The target was the tail fiber assembly protein from Xenorhabdus.

Target sequence: MNYYYYSPSQNAFYPYAMKRDYVNAGSWPDAGIDVAEAVFEKYTATPPMGKMRVAGADGLPAWGDIPPAPPPTPEERQQQAESQKWSLIQPIRGKIEPLQDAVYLDIATEEEKIALTEWHRYRLALYRVDCTTAPDVKWPEQPK

Starting binder sequence: DKKKKLKKILLKLIKTLAREIFYLFKQYKETNSKKSKRWIVQKIQQHKENFIIAIKKLKELER

Folding the sequences together gives this model.
């Protein structure tokens, strides 16, 4: 049930139902691989996020990455680093607050007291990260 | 129906070719290599020919 001819060099599908039309126009490809309708439907549909159809190493269609955007400017690199810094800081409150409550109520284990100290040091180190050094930002190591 | 199925195939092919031609024009503007530009122009021409063939067939089916 192979209704389509796929040309890897053209990265294009040629329905056999139209073969005569392509031959008459001189555009039926010299080489290719017969593929089923399911392959045609998959690789002519909307691509997955961040992907585009490419010719795979085996000569069949595949999803490849869209080429990368131009390199970010220094301002964009700094903003990306600041966004990363905030994304690392934001969840720390949820780690610290229960540990602080346990210490405040005088029911914290020794492990909880140590963890509270380590998360506080990590958050303080994150606040002090210098994002103007992007892309060479030095990130503190997260506690375990 | 074979006619309705062929129309659906043609419409999908036309949409795909138009999208790919647009992408190739974008690549043409962004590359500086003469060898790459010639390759891109060749691919644009091939896709345009296939687009015209599909349009012609679609018009024949609508008669």
């Amino acid at each position: 049930m192979n209704y389509y001819y796929y040309s890897p060099s053209q990265n294009a599908f040629y329905p056999y139902a139209m073969k005569r039309d392509y031959v008459n126009a001189g555009s039926w490809p010299d080489a290719g691989i017969d593929v089923a309708e399911a392959v045609f439907e998959k690789y002519t549909a909307t691509p997955p996020m961040g992907k585009m159809r490419v010719a795979g190493a085996d000569g069949l269609p595949a999803w490849g990455d869209i080429p990368p955007a131009p390199p970010p400017t220094p301002e964009e690199r700094q903003q990306q680093a600041e966004s990363q810094k905030w994304s690392l800081i934001q969840p720390i409150r949820g780690k610290i607050e229960p540990l602080q409550d346990a210490v405040y109520l005088d029911i914290a284990t020794e492990e909880e007291k140590i963890a509270l100290t380590e998360w506080h040091r990590y958050r303080l180190a994150l606040y002090r990260v210098d994002c103007t050094t992007a892309p060479d930002v030095k990130w503190p190591e997260q506690p375990k | 129906d074979k006619k309705k199925k062929l129309k659906k195939i043609l419409l999908k092919l036309i949409k795909t070719l138009a999208r790919e031609i647009f992408y190739l024009f974008k690549q043409y503007k962004e590359t500086n290599s003469k060898k790459s530009k010639r390759w891109i122009v060749q691919k644009i021409q091939q896709h345009k020919e296939n687009f015209i063939i599909a349009i012609k067939k679609l018009k024949e089916l609508e008669r």

All structures and outcomes described here were predicted computationally, and none was verified by experiment.

## Candidate 1: E20R and I53L

In the starting binder, E20 on helix 1 formed a salt bridge with target R53, and I53 on helix 2 lay against target D21, Y22 and A25. When E20R and I53L were tried, predicted binding dropped. The binder could not be placed reliably. Repulsion between the new arginine and target R53 was plausible, but neither mutation was tested alone.

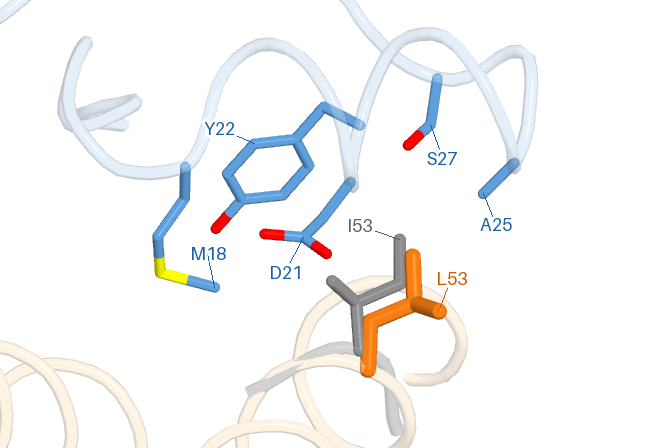
I53L overlaid on the earlier pose near target D21, Y22 and A25, with the old side chain in gray, the new one in orange and target residues in blue. Each close-up shows one of several predicted models, with close polar atoms joined by dashes; the text counts only contacts that most of the models share.

## Candidate 2: K43P and K57Y

Binder K43 hydrogen-bonded to the backbone of target S9, while K57 touched target M18 and formed a salt bridge with D21. Compared with the working design, the binder carrying K43P and K57Y lost predicted affinity. No dependable pose emerged. Proline may have distorted helix 2, and tyrosine could not supply the salt bridge.

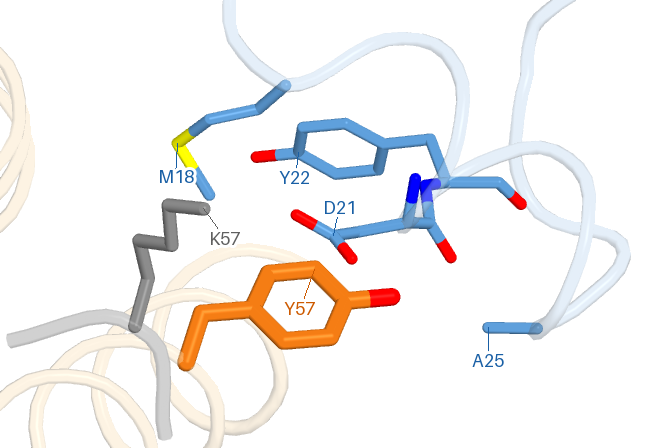
K57Y with target M18, D21, Y22 and A25.

## Candidate 3: R19Q and N50I

Binder R19 grazed target T44 and A45, and N50 hydrogen-bonded to target Y14 and rested on Y22. R19Q and N50I were predicted to leave binding about the same, and were not retained. In a shifted pose, Q19 made no stable contact, I50 met target D21 and Y22, and binder I53 left target Y22 and A25. The new packing may have offset the losses.

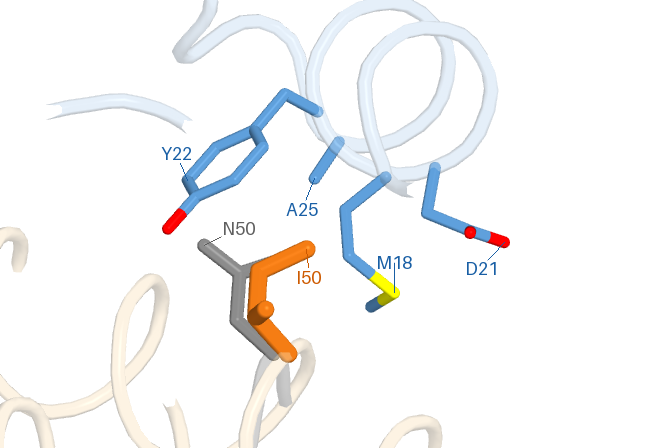
N50I near target D21 and Y22, with the old binder overlaid on the new pose.

## Candidate 4: T16R and K57H

Binder T16 lightly touched target T44, and K57 engaged target M18 and D21. With T16R and K57H, the modelled complex weakened. Its geometry was uncertain. Histidine, being mostly neutral, probably paired poorly with target D21, and arginine may have been too bulky at position 16.

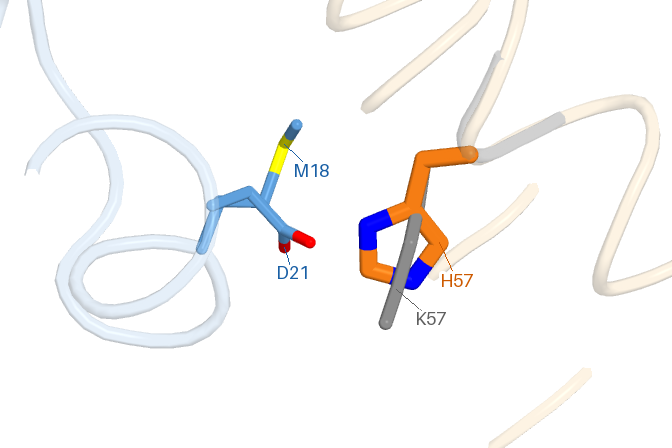
K57H overlaid on the earlier pose beside target M18 and D21.

## Candidate 5: E49N and I53K

Binder E49 brushed target S27, and I53 covered target D21, Y22 and A25. The predicted interface with E49N and I53K was worse than that of the working design. New contacts could not be assigned, but lysine may have been a poor match for the largely nonpolar surface of target Y22 and A25.

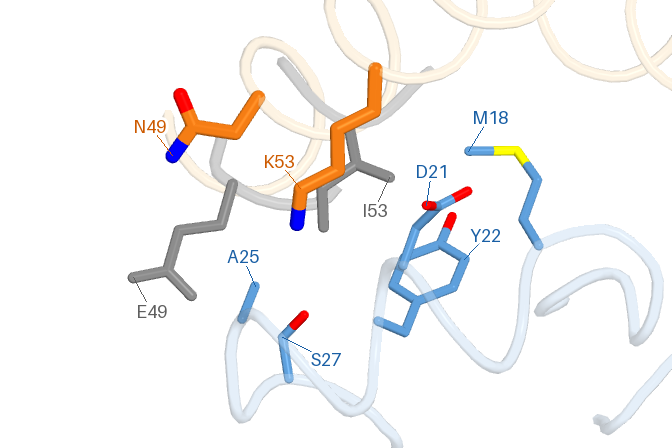
I53K and E49N with target D21, Y22, A25 and S27.

## Candidate 6: E20P and K57R

Binder E20 and K57 formed salt bridges with target R53 and D21, respectively. On trying E20P and K57R, computed binding fell. No trustworthy pose was obtained. Arginine preserved the positive charge, so the likelier cause was proline, which removed a carboxylate and could disrupt helix 1.

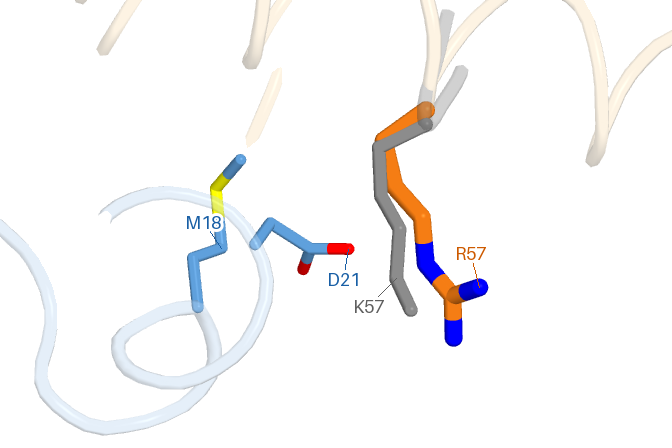
K57R overlaid on the earlier pose beside target M18 and D21.

## Candidate 7: I9Y and K12Q

Binder I9 contacted target Y4 and P15, while K12 lay along target F40 and T44 and paired with E41. Relative to the working design, the binder with I9Y and K12Q showed lower predicted affinity. Its placement was unresolved. Crowding by tyrosine or loss of the lysine charge could have been responsible.

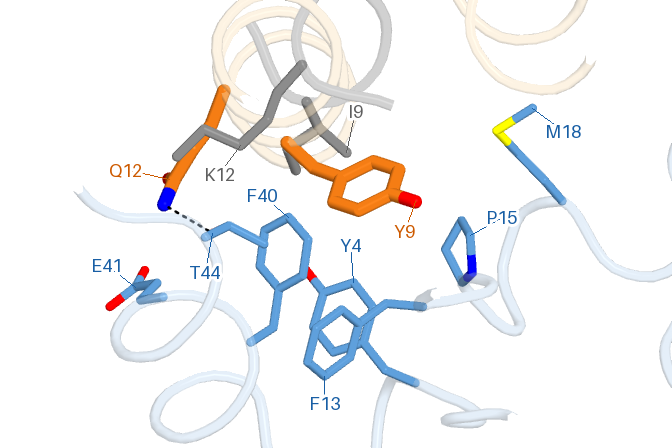
K12Q and I9Y with target Y4, P15, F40, E41 and T44.

## Candidate 8: K12E and Y23Q

Binder K12 formed a salt bridge with target E41, whereas Y23 had no regular partner. K12E and Y23Q were predicted to compromise binding. The pose was unreliable, although glutamate facing target E41 would presumably have turned attraction into repulsion.

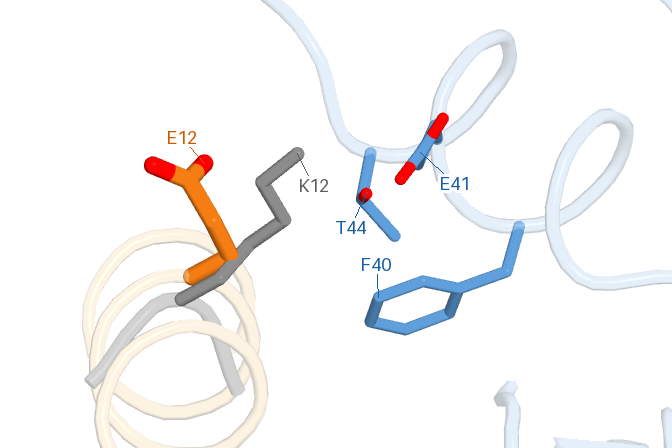
K12E with target F40, E41 and T44.

## Candidate 9: E49K

Binder E49 made only marginal contact with target S27. Owing to E49K, the modelled complex strengthened, and this candidate became the working design. K49 lay against target A25 and hydrogen-bonded to its backbone. Binder I9 also gained contact with target F40, and binder L13 with target F13 and F40. Lysine probably helped because, unlike glutamate, it can donate a hydrogen bond to a backbone carbonyl.

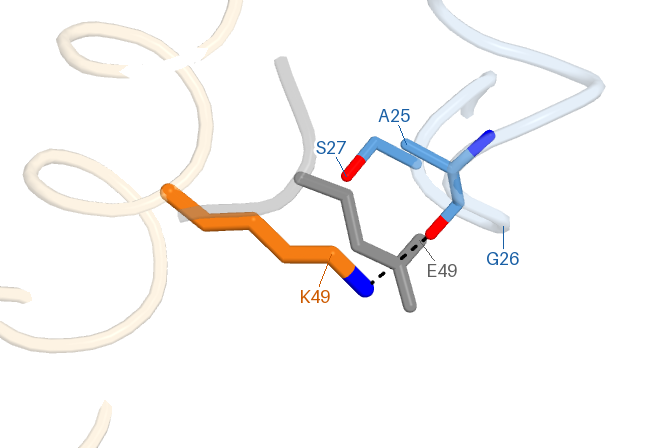
E49K with target A25, G26 and S27.

## Candidate 10: L13Y and W39Y

Binder L13 sat against target F13, P15 and F40, while W39 had no lasting contact. The predicted interface with L13Y and W39Y was far better than that of the working design, and both were carried forward.

Y13 kept the leucine's partners, reached target Y22 and hydrogen-bonded to the backbone of target F13. Y39 settled against target M52 and P67. As the pose shifted, binder L6 gained target A17, binder I9 exchanged target Y4 and P15 for N2 and A17, and binder K5 lost its salt bridge with target E37. A ring bearing a hydroxyl seemed well suited to an aromatic patch with accessible backbone, but either tyrosine could have driven the gain.

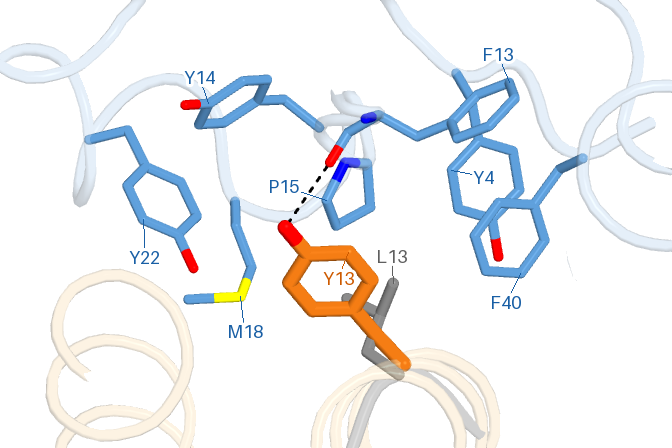
L13Y among target F13, P15, Y22 and F40, with the old binder overlaid on the new pose.

## Candidate 11: N32S and I52A

Neither N32 in the binder's loop nor I52 on helix 2 touched the target consistently. When N32S and I52A were tried, predicted binding rose, and both were kept. The new residues also lacked stable target contacts, so the contacts did not explain the gain.

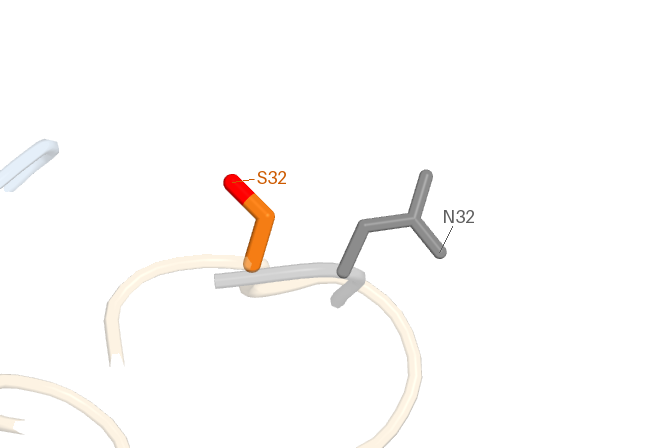
N32S, with no target residue near enough to be drawn.

## Candidate 12: Y13F and K57E

Binder Y13 hydrogen-bonded to the backbone of target F13 within the aromatic patch, and K57 paired with target D21. Compared with the working design, the binder carrying Y13F and K57E showed a large loss of predicted affinity. The new phenylalanine touched target P15, M18 and F40 without the hydrogen bond, and E57 brought a negative charge next to target D21. Binder N50 also lost hydrogen bonds to target Y14 and Y22. Both the missing hydroxyl and the repulsion may have contributed.

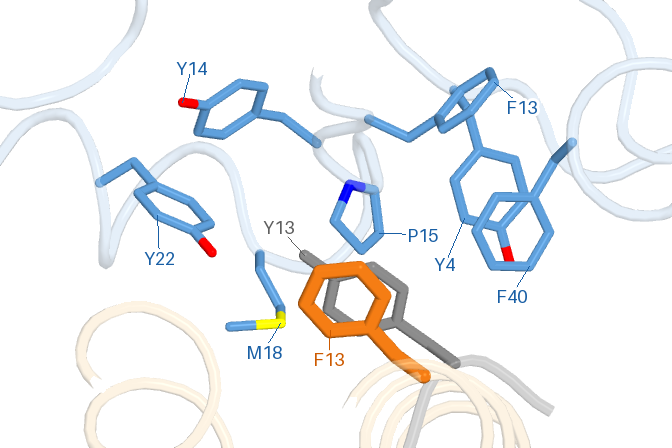
Y13F among target F13, P15, M18, Y22 and F40.

## Candidate 13: L6P

Binder L6 rested on target A17. The L6P mutation was predicted to impair binding. P6 had no stable contact, binder N50 lost target Y14, and binder Y13 traded packing against target F13 for contact with M18 and a hydrogen bond to Y22. Proline probably unsettled the start of helix 1 as well as removing a nonpolar contact.

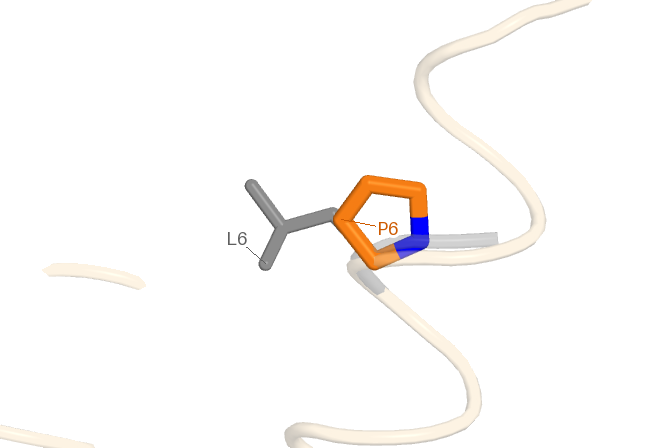
L6P with the old binder overlaid on the new pose and no target residue near enough to be drawn.

## Candidate 14: E20D

Binder E20 touched target T44 and formed a salt bridge with target R53. As a result of E20D, the computed complex weakened. D20 kept the bridge but lost target T44, and the pose moved. The binder also lost contacts from L6, K12 and Q46 to target A17, E41 and Q10, respectively. The shorter acid may have held its partner at the expense of fit elsewhere.

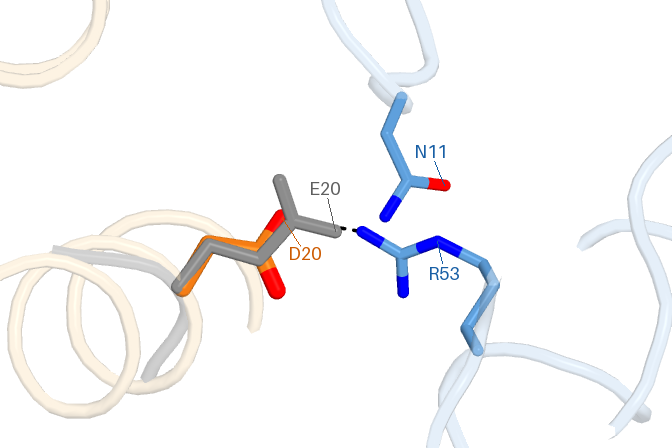
E20D near target N11 and R53, with the old binder overlaid on the new pose.

## Candidate 15: I53T and K57E

Binder I53 contacted target D21, Y22 and A25, and K57 engaged target M18 and D21. The predicted interface with I53T and K57E was far worse than that of the working design. T53 touched only target M18, E57 sat near the like-charged target D21, and binder N50 lost target Y14. Both candidates containing K57E fell sharply, which suggested repulsion, although the smaller, polar threonine may also have mattered.

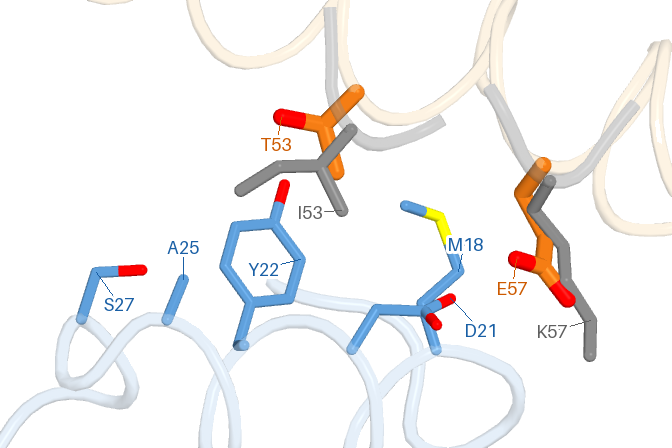
I53T and K57E with target M18, D21, Y22 and A25.

## Candidate 16: T16A and K43R

Binder T16 lay against target F40 and T44, and K43 now hydrogen-bonded to the backbone of target Q10. On trying T16A and K43R, modelled binding held roughly steady, and the working design was unchanged. A16 and R43 reproduced those contacts, which probably explained the tolerance.

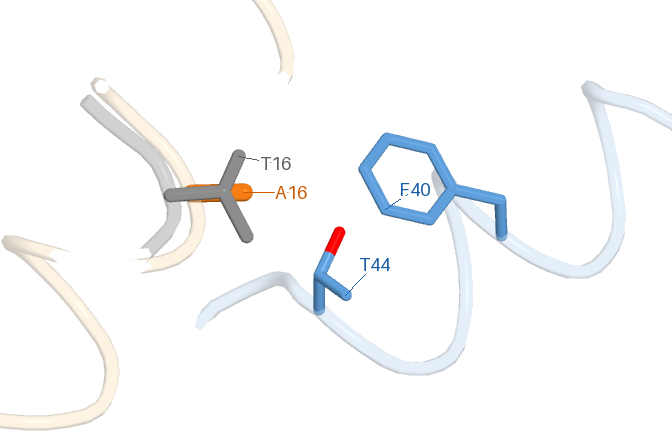
T16A with target F40 and T44.

## Candidate 17: L10V and K43Q

Binder L10 touched target M18, and K43 bonded to the backbone of target Q10. Relative to the working design, the binder with L10V and K43Q gained predicted affinity, and both were adopted. V10 and Q43 kept the earlier contacts, and Q43 added packing and a hydrogen bond with target N11. Binder Q46 switched its hydrogen bond from target Q10 to Y14. The glutamine amide, both a donor and an acceptor, may have suited this polar site, though its effect was not separated from that of L10V.

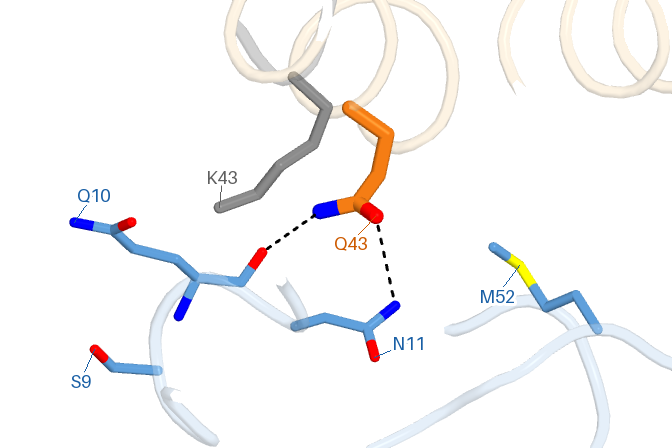
K43Q with target S9, Q10, N11 and M52.

## Final design

Candidate 17 was the best design overall, with far better predicted binding than the start. It carried L10V, L13Y, N32S, W39Y, K43Q, E49K and I52A, and its interface was modelled with confidence.

Final binder sequence: DKKKKLKKIVLKYIKTLAREIFYLFKQYKETSSKKSKRYIVQQIQQHKKNFAIAIKKLKELER

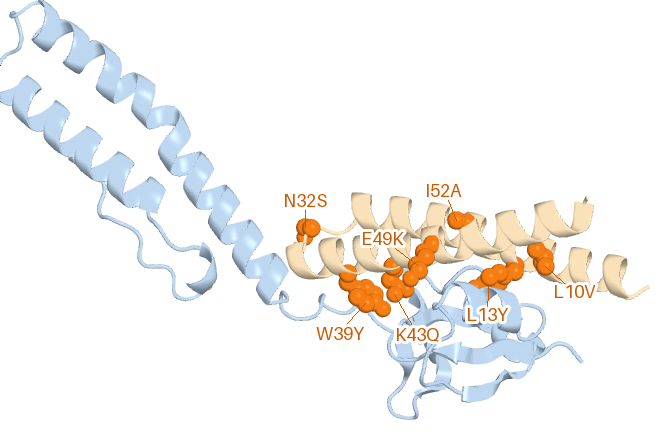
The final complex, with the target in pale blue, the binder in pale orange and side chains that differ from the start as orange spheres.

## What the predictions favored

On binder helix 1, the predictions favored tyrosine at position 13, covering target F13, P15, Y22 and F40 and bonding to the backbone. Aliphatic residues at 6, 9 and 10 met the surface around target A17 and M18, and a small residue sufficed at 16. Complementary charges flanked the tyrosine: lysine at 12 for target E37 and E41, and glutamate, in preference to aspartate, at 20 for target R53.

On helix 2, they favored tyrosine at 39 against target M52 and P67, amides at 43 and 46 for target Q10, N11 and Y14, isoleucine at 53 against target Y22 and A25, and lysine at 57 for target D21. Binder N50 bonded to target Y14, although isoleucine was tolerated there in an early candidate. Lysine at 49 was favored over glutamate, even though its contact did not persist in the final interface.

The predictions argued against proline within either helix and against like charges facing target D21, E41 or R53. Candidates that removed the hydroxyl of binder Y13 or replaced binder I53 or K57 also fared worse. Of the unfavorable mutations, only L6P and E20D were tested singly, so the other cautions remained inferences from pairs.